# Shaping a minibinder against a flavin reductase

Our target is a flavin reductase from Actinomycetes. The site we are looking at combines helices, strands and loops, with hydrophobic side chains lying among charged ones, many of them arginines.

Here is the target's sequence: MTGRKTLVSGSKLRSAARGLPTGVTIVIGGRGADAHGLTVNSFATLSLDPPLVSFCLKEGARLHPRMAETREFVVSILAEDQAGLALRFADPSRPAGFAGVETTSLPGTGGLVVAGAVGYFECRVRSMAPMGDHTLMVGEVTGCDILRDHPPLLFAGGRLHRLGSALA

And here is the 81-residue minibinder we start from: MKYLKLDDFEFKVEDIIGFFVSFDKKGNAKLSLLYFDEDKEYDENSESDFTENHSFAYFYFPKSDLKKLEEFVKLIKEAMQ

Computed backbone of the complex, before any changes:
Amino acid sequence: MTGRKTLVSGSKLRSAARGLPTGVTIVIGGRGADAHGLTVNSFATLSLDPPLVSFCLKEGARLHPRMAETREFVVSILAEDQAGLALRFADPSRPAGFAGVETTSLPGTGGLVVAGAVGYFECRVRSMAPMGDHTLMVGEVTGCDILRDHPPLLFAGGRLHRLGSALA
Amino acid sequence: MKYLKLDDFEFKVEDIIGFFVSFDKKGNAKLSLLYFDEDKEYDENSESDFTENHSFAYFYFPKSDLKKLEEFVKLIKEAMQ
């Protein structure tokens, strides 16, 4: 037997993680009537060369089969005035599709960007790696832009926040 | 301690995260209120880590009663000020 530290509980990990502020995004996968959006706060840039991004997708998420099938997705960075959309796409009993949600289709792919978003990343799936109770999604960025000069929506301490003034 | 009362439910104002309203094809409305719930048990249907420590409360309004929906929204907005 070797002396080694045991793992923390998942609940202890979740509690500590609330201290780390994140942005809030909507990830949209699937095509046409099958398009599905999900609120994600684990989005991060991964690499500049090649241009890669990542996010974590919970086991059983309805977005997973869509991503596996189309191998494409779009990430919209939510602005501070879009808290309602963040809540909607996190609600397990949300209306199907995008009724009442304004979106813009990207040329070529038809991928959907949430209107009013600060910016977006148009991606194709590079890998889908099971990691415990999540899948680590890695995307190759084929298009991205800043859409609106507006403060982003933040999530910290289990709550939604506005971005405050810059320190300098 | 401040509480928001909606029908037979009470919520600590400090626990309220936000809300959204959705409509079905017939024009009936559902108000979805997200609140912090320290006693939340695991929810197999939750897709997002964003809501792991939160619960939704749902309130339903037929299209003939959308005025009551507007009253609920006003109360929630006032509580969150």
């Amino acid at each position: 037997m070797t002396g080694r530290k045991t793992l923390v509980s998942g609940s202890k990990l979740r509690s500590a993680a609330r201290g780390l502020p994140t942005g809030v995004t909507i990830v949209i996968g699937g095509r046409g009537a099958d398009a599905h959006g999900l609120t994600v706060n684990s989005f991060a840039t991964l690499s500049l060369d090649p241009p890669l991004v990542s996010f974590c997708l919970k086991e059983g998420a309805r977005l997973h089969p869509r991503m596996a099938e189309t191998r494409e997705f779009v990430v919209s960075i939510l602005a501070e005035d879009q808290a309602g959309l963040a809540l909607r796409f996190a609600d397990p009993s949300r209306p199907a599709g995008f009724a009442g949600v304004e979106t813009t289709s990207l040329p070529g792919t038809g991928g959907l960007v949430v209107a009013g978003a600060v910016g977006y990343f148009e991606c194709r799936v590079r890998s889908m790696a099971p990691m415990g109770d999540h899948t680590l999604m890695v995307g190759e960025v084929t298009g991205c832009d800043i859409l609106r000069d507006h403060p982003p929506l933040l999530f910290a301490g289990g709550r939604l926040h506005r971005l405050g003034s810059a320190l300098a | 301690m401040k509480y928001l009362k909606l029908d037979d439910f009470e919520f600590k104002v400090e626990d309220i995260i936000g809300f959204f309203v959705s409509f079905d094809k017939k024009g009936n409305a559902k108000l979805s209120l997200l609140y912090f719930d320290e006693d939340k048990e695991y929810d197999e249907n939750s897709e997002s880590d964003f809501t792991e420590n939160h619960s939704f409360a749902y309130f339903y309004f037929p299209k003939s009663d959308l005025k009551k929906l507007e009253e609920f929204v006003k109360l929630i907005k006032e509580a969150m000020q």

The structures and binding effects you will meet are all computed, not measured, and may be mistaken. Each design adds mutations to the best sequence so far, which I will call the baseline.

## The binder's sheet and its long loop

We begin with L34Y, which is likely, relative to the starting baseline, to be beneficial for binding. On the binder's fourth strand, leucine touches only the target's L87, whereas tyrosine also reaches R88 and D91. The larger ring plausibly covers this helix better, although contacts shift elsewhere too: binder I17 leaves the target's R159 and L160 for A83 and L87. We carry L34Y forward.

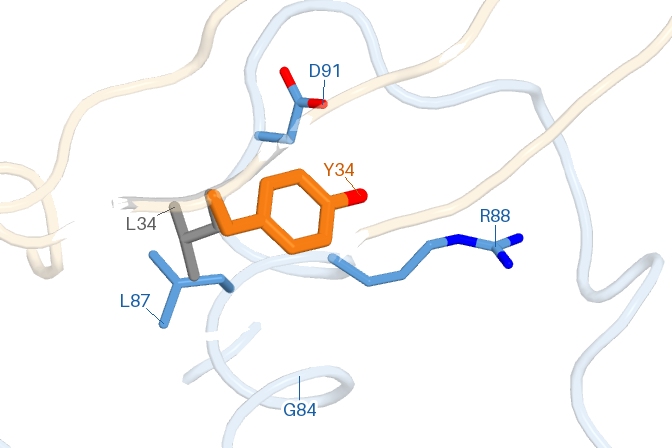
L34Y beside target G84, L87, R88 and D91, with the old side chain gray, the new one orange and the target's residues blue. Only one of the repeated predictions is pictured each time, with dashes for its possible hydrogen bonds; the text goes by what most predictions agree on, which may be fewer bonds.

E47M is predicted to weaken binding greatly. From the binder's long loop, the glutamate forms salt bridges with the target's R62 and R94, hydrogen bonds to H36 and the R62 backbone, and rests against L38 and A61. With methionine, the binder cannot be placed reliably. Presumably a greasy, uncharged chain cannot satisfy this polar network, and we keep E47.

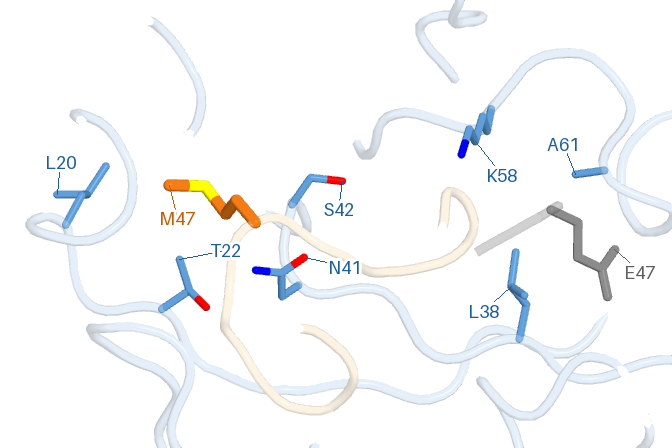
E47M laid onto the earlier pose, near target L38, N41, K58 and A61.

If K30L+E52A is made, binding is likely to be poorer. On the fourth strand, position 30 trades a hydrogen bond to the target's S93 backbone for packing against P95. In the loop, E52 gives up salt bridges to the target's R14 and R18, and alanine only grazes the surface. Either polar loss could be responsible, and neither mutation stays.

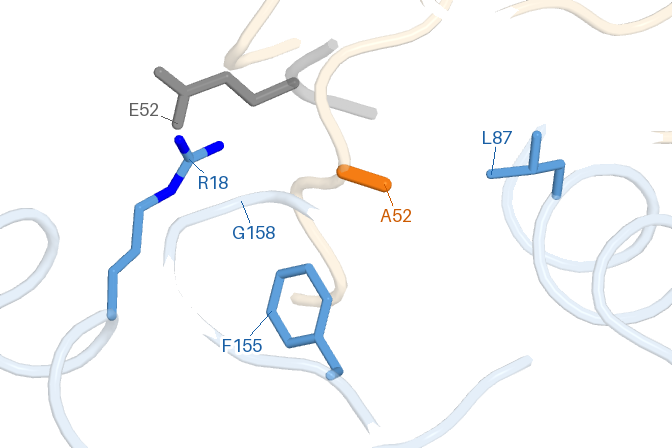
E52A with target R18, L87, F155 and G158.

F20K+Y58H is likely to be strongly detrimental to binding. In the baseline, F20 on the third strand lies against the target's R88, P95 and G100, while Y58 on the fifth hydrogen bonds to D91 and touches S93. The mutant has no trustworthy bound structure. A lysine near the target's R88 could be repelled, but we cannot separate that from losing the tyrosine. We drop both.

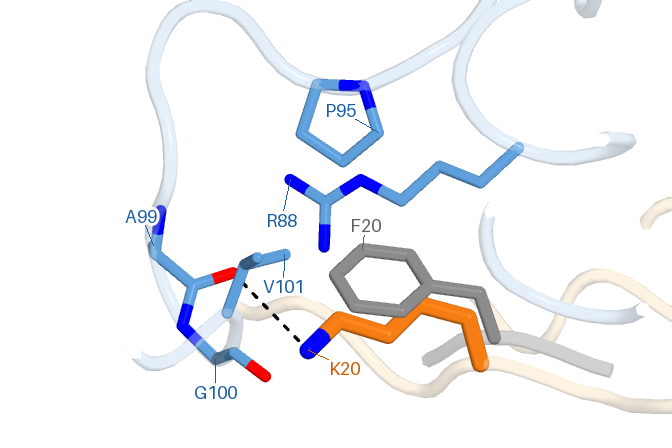
F20K with target R88, P95, A99, G100 and V101.

## Around the target's F155 and L160

S48R+H54F weakens predicted binding. In the loop, serine touches the target's A90, and arginine adds L38 and T39. On the fifth strand, phenylalanine keeps histidine's contacts with the target's L87 and F155 and adds R159 and L160. So extra contact is no guarantee. Binder E47 also loses its hydrogen bond to the target's H36, which may signal a disturbed loop. The baseline stands.

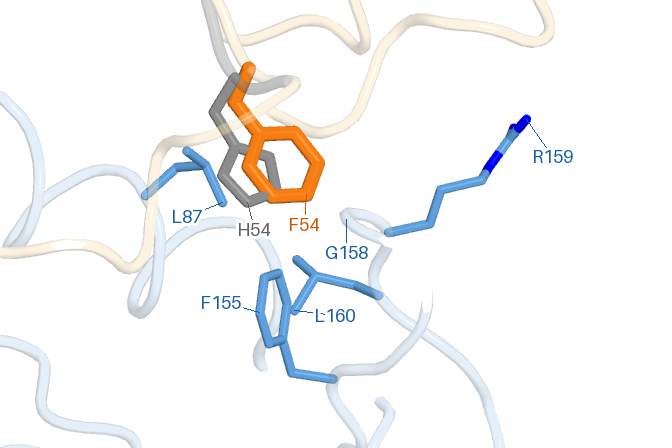
H54F with target L87, F155, G158, R159 and L160.

With F36Y+H54F, binding is likely to be better. On the fourth strand, Y36 still leans on the target's R159 and adds a hydrogen bond to the L160 backbone. F54 extends histidine's packing on the target's L87 and F155 to L160, a sensible setting for a nonpolar ring. Neither mutation can take sole credit, but the result casts suspicion on S48R in the previous design. Both join L34Y in the baseline.

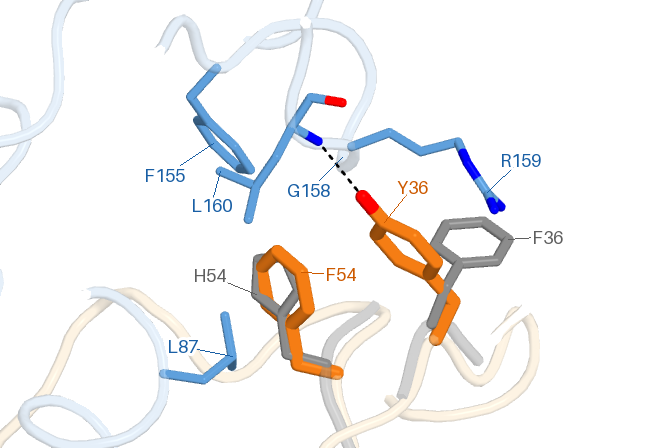
F36Y+H54F with target L87, F155, R159 and L160.

Y36I is likely, relative to this new baseline, to be very harmful to binding. Isoleucine still touches the target's R159 but cannot make the hydrogen bond to L160. Contacts also disappear farther away, including the hydrogen bond from binder N53 to the target's R18. Perhaps the short, branched side chain seats the sheet differently from a flat ring. We keep Y36.

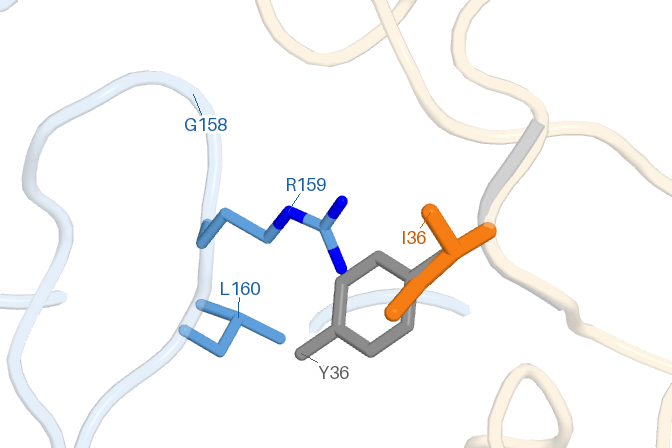
Y36I with target G158, R159 and L160.

## Along the loop and across the strands

D49E leaves predicted binding essentially unchanged. The loop aspartate rests on the target's H134 and hydrogen bonds to it. Glutamate keeps that bond, touches the target's K58 and forms a salt bridge with R14. Meanwhile binder E44 loses its backbone bond to K58, and binder F50 loses the target's L160. Gains and losses may cancel, and D49 stays.

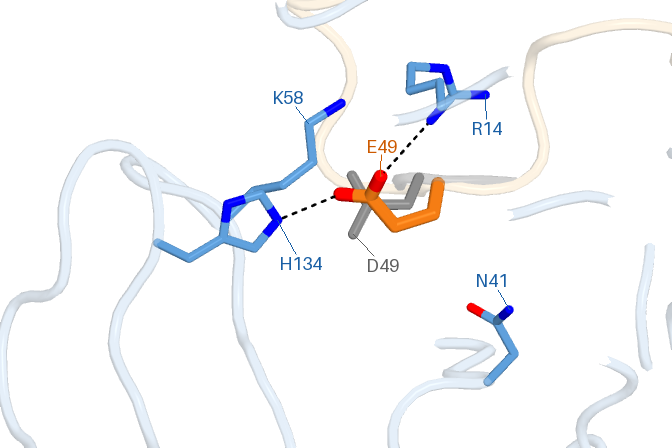
D49E with target R14, N41, K58 and H134.

If we make G18S, binding is likely to be comparable. This glycine on the third strand has no consistent contact with the target, and serine only brushes the target's G84. There seems to be room for a small side chain but little for it to do, so we keep glycine.

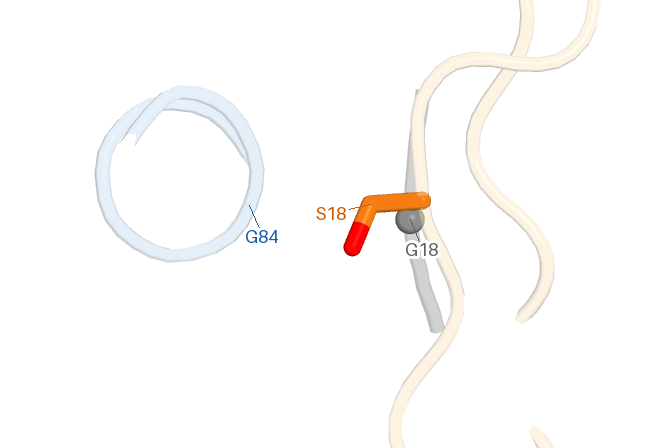
G18S with target G84.

K30Y+Y58V is likely to be severely detrimental to binding. Tyrosine at 30 loses lysine's hydrogen bond to the target's S93 backbone and finds no lasting partner. Valine at 58 loses the bond and packing with the target's D91 and scarcely reaches S93. Binder F20 and S22 also let go of the target's P95, suggesting that the hold on this whole target loop loosens. We discard the pair.

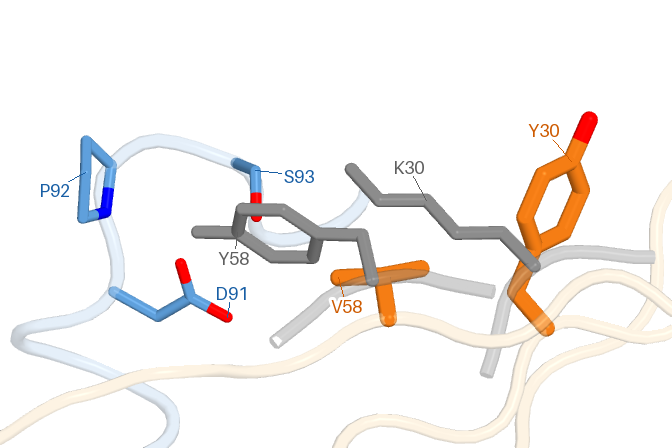
K30Y+Y58V with target D91, P92 and S93.

D43E+S48Y sharply weakens modelled binding. Both sit in the long loop, where position 43 loses its backbone hydrogen bond to the target's K58. Tyrosine at 48 keeps serine's contact with the target's A90, adds L38 and P92, and hydrogen bonds to R62. Yet, as in the design with S48R, binder E47 loses the target's H36. Bulk at 48 may displace the loop, though neither design isolates it. The baseline is unchanged.

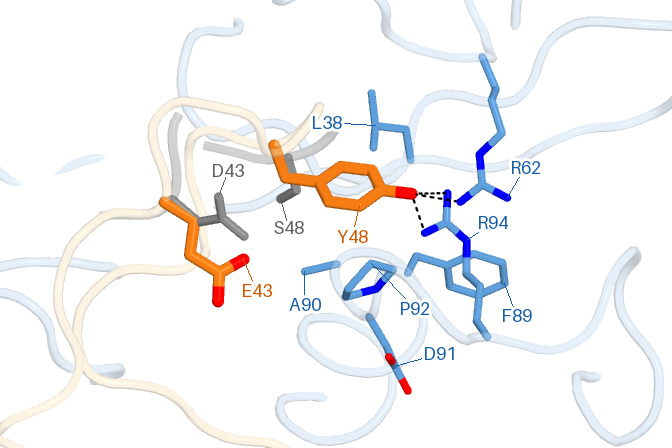
D43E+S48Y with target L38, R62, A90, P92 and R94.

## The margins of the interface

With F9K, we can expect similar binding. On the second strand, neither phenylalanine nor lysine makes steady contact with the target, which probably explains why so large a chemical change matters so little. We stay with F9.

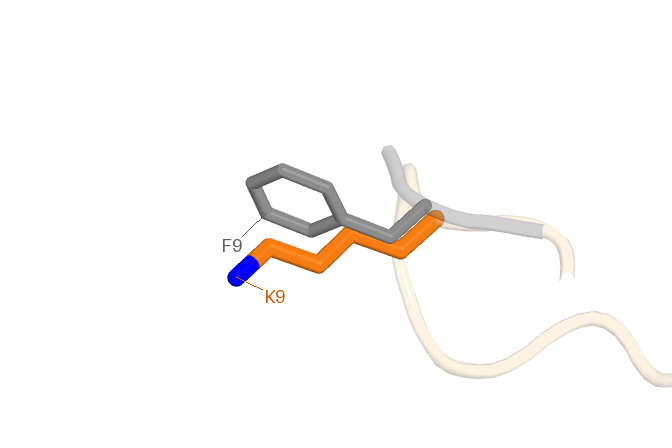
F9K, with no target residue close enough to be drawn.

I16L is likely to be neutral for binding, and we do not adopt it. Neither side chain at this loop position engages the target. Notice, though, that binder Y36 loses its hydrogen bond to the target's L160 at no evident cost. That bond alone, then, is unlikely to explain the large predicted penalty for Y36I.

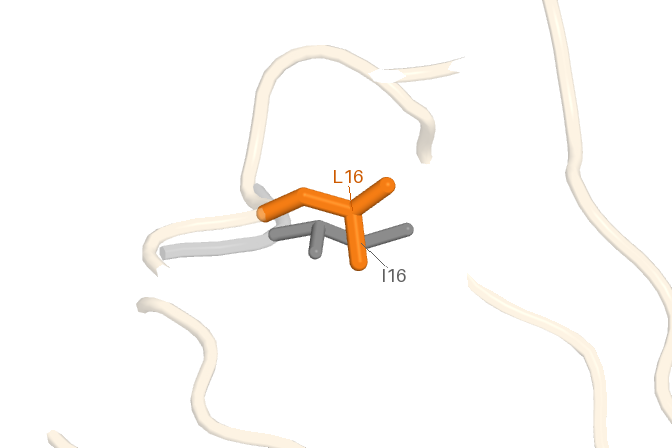
I16L, with no target residue within drawing range.

## Facing the target's K58 and D91

E44D is predicted to leave binding about where it is. This loop residue hydrogen bonds to the target's K58 through its own backbone, and aspartate does the same, so side-chain length appears unimportant. The bond from binder Y36 to the target's L160 again vanishes without apparent harm. We retain E44.

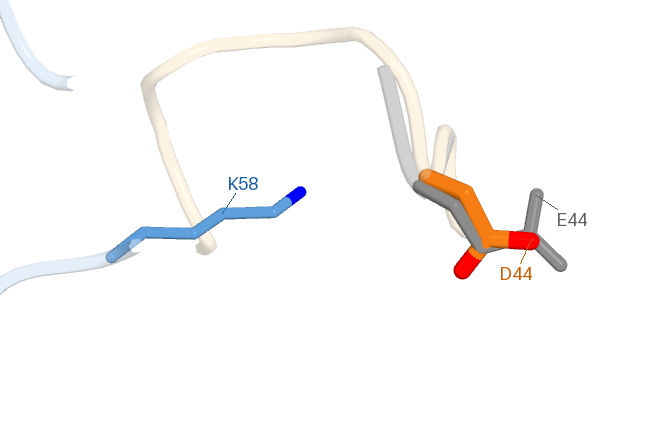
E44D with target K58.

If N53D+F56L is made, binding is likely to be much poorer. In the loop, position 53 turns a hydrogen bond with the target's R18 into a salt bridge and touches G158. On the fifth strand, however, F56 spans the target's L87, A90, D91 and P92, while leucine reaches only D91. Lost aromatic coverage is a plausible cause, but the aspartate could contribute too. Neither is kept.

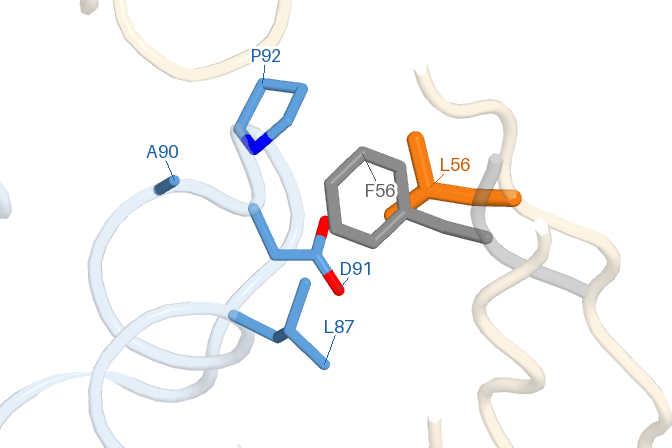
F56L with target L87, A90, D91 and P92.

D49E+Y58F is likely, relative to the baseline, to be detrimental to binding. E49 keeps the hydrogen bond to the target's H134 and touches K58, this time without the R14 salt bridge. F58 still lies against the target's D91 but loses the hydrogen bond to it and the contact with S93. Since D49E alone is about neutral, the missing hydroxyl is the likelier cause. We set the pair aside.

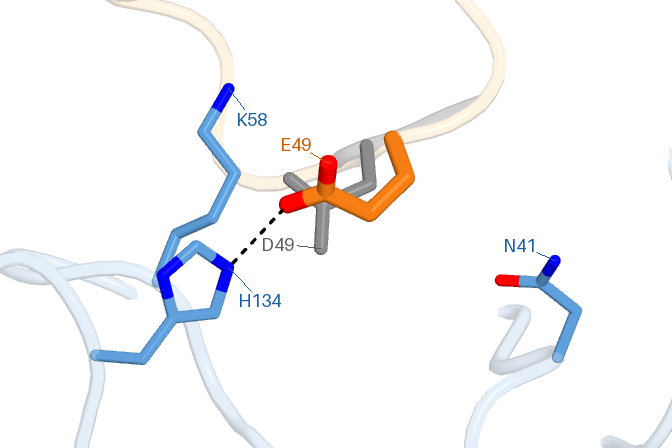
D49E with target N41, K58 and H134.

## The interface as a whole

The best design overall is L34Y+F36Y+H54F, which is predicted to bind far better than the starting sequence and has a confidently modelled interface.

Here is its sequence: MKYLKLDDFEFKVEDIIGFFVSFDKKGNAKLSLYYYDEDKEYDENSESDFTENFSFAYFYFPKSDLKKLEEFVKLIKEAMQ

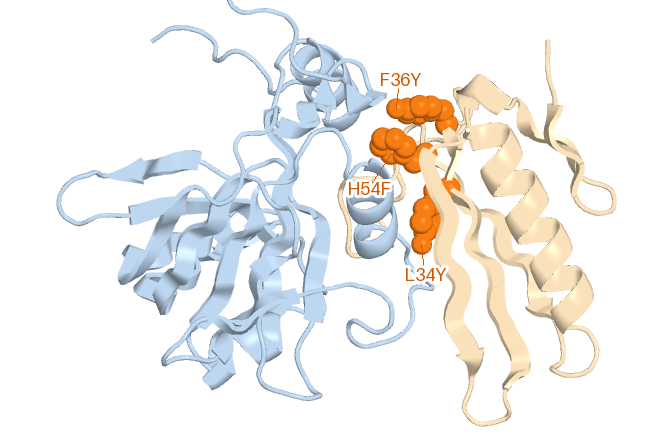
The final complex, with the target pale blue, the binder pale orange and the side chains of L34Y+F36Y+H54F as orange spheres.

So what does this target want? The predictions favor a sheet faced with aromatic rings. Binder Y34 covers the target's L87, R88 and D91, and is the one gain shown in isolation. Binder Y36 and F54, favored as a pair, meet the target's F155, R159 and L160. Paired mutations also suggest keeping binder F20 by the target's R88 and P95, F56 over its A90 and P92, and Y58 with a hydroxyl for its D91.

In the long loop, the predictions favor acidic side chains facing the target's arginines, above all E47 for R62 and R94, and less certainly E52 for R14. Binder F50 nestles among the target's V24, F155 and L160, although no mutation tests it. Position 48 probably needs to stay small, while the changes tried at 9, 16, 18, 44 and 49 offer little. For predicted binding, avoid removing the charge at 47, replacing interface rings with smaller side chains, or adding bulk to the loop simply because it touches more of the target.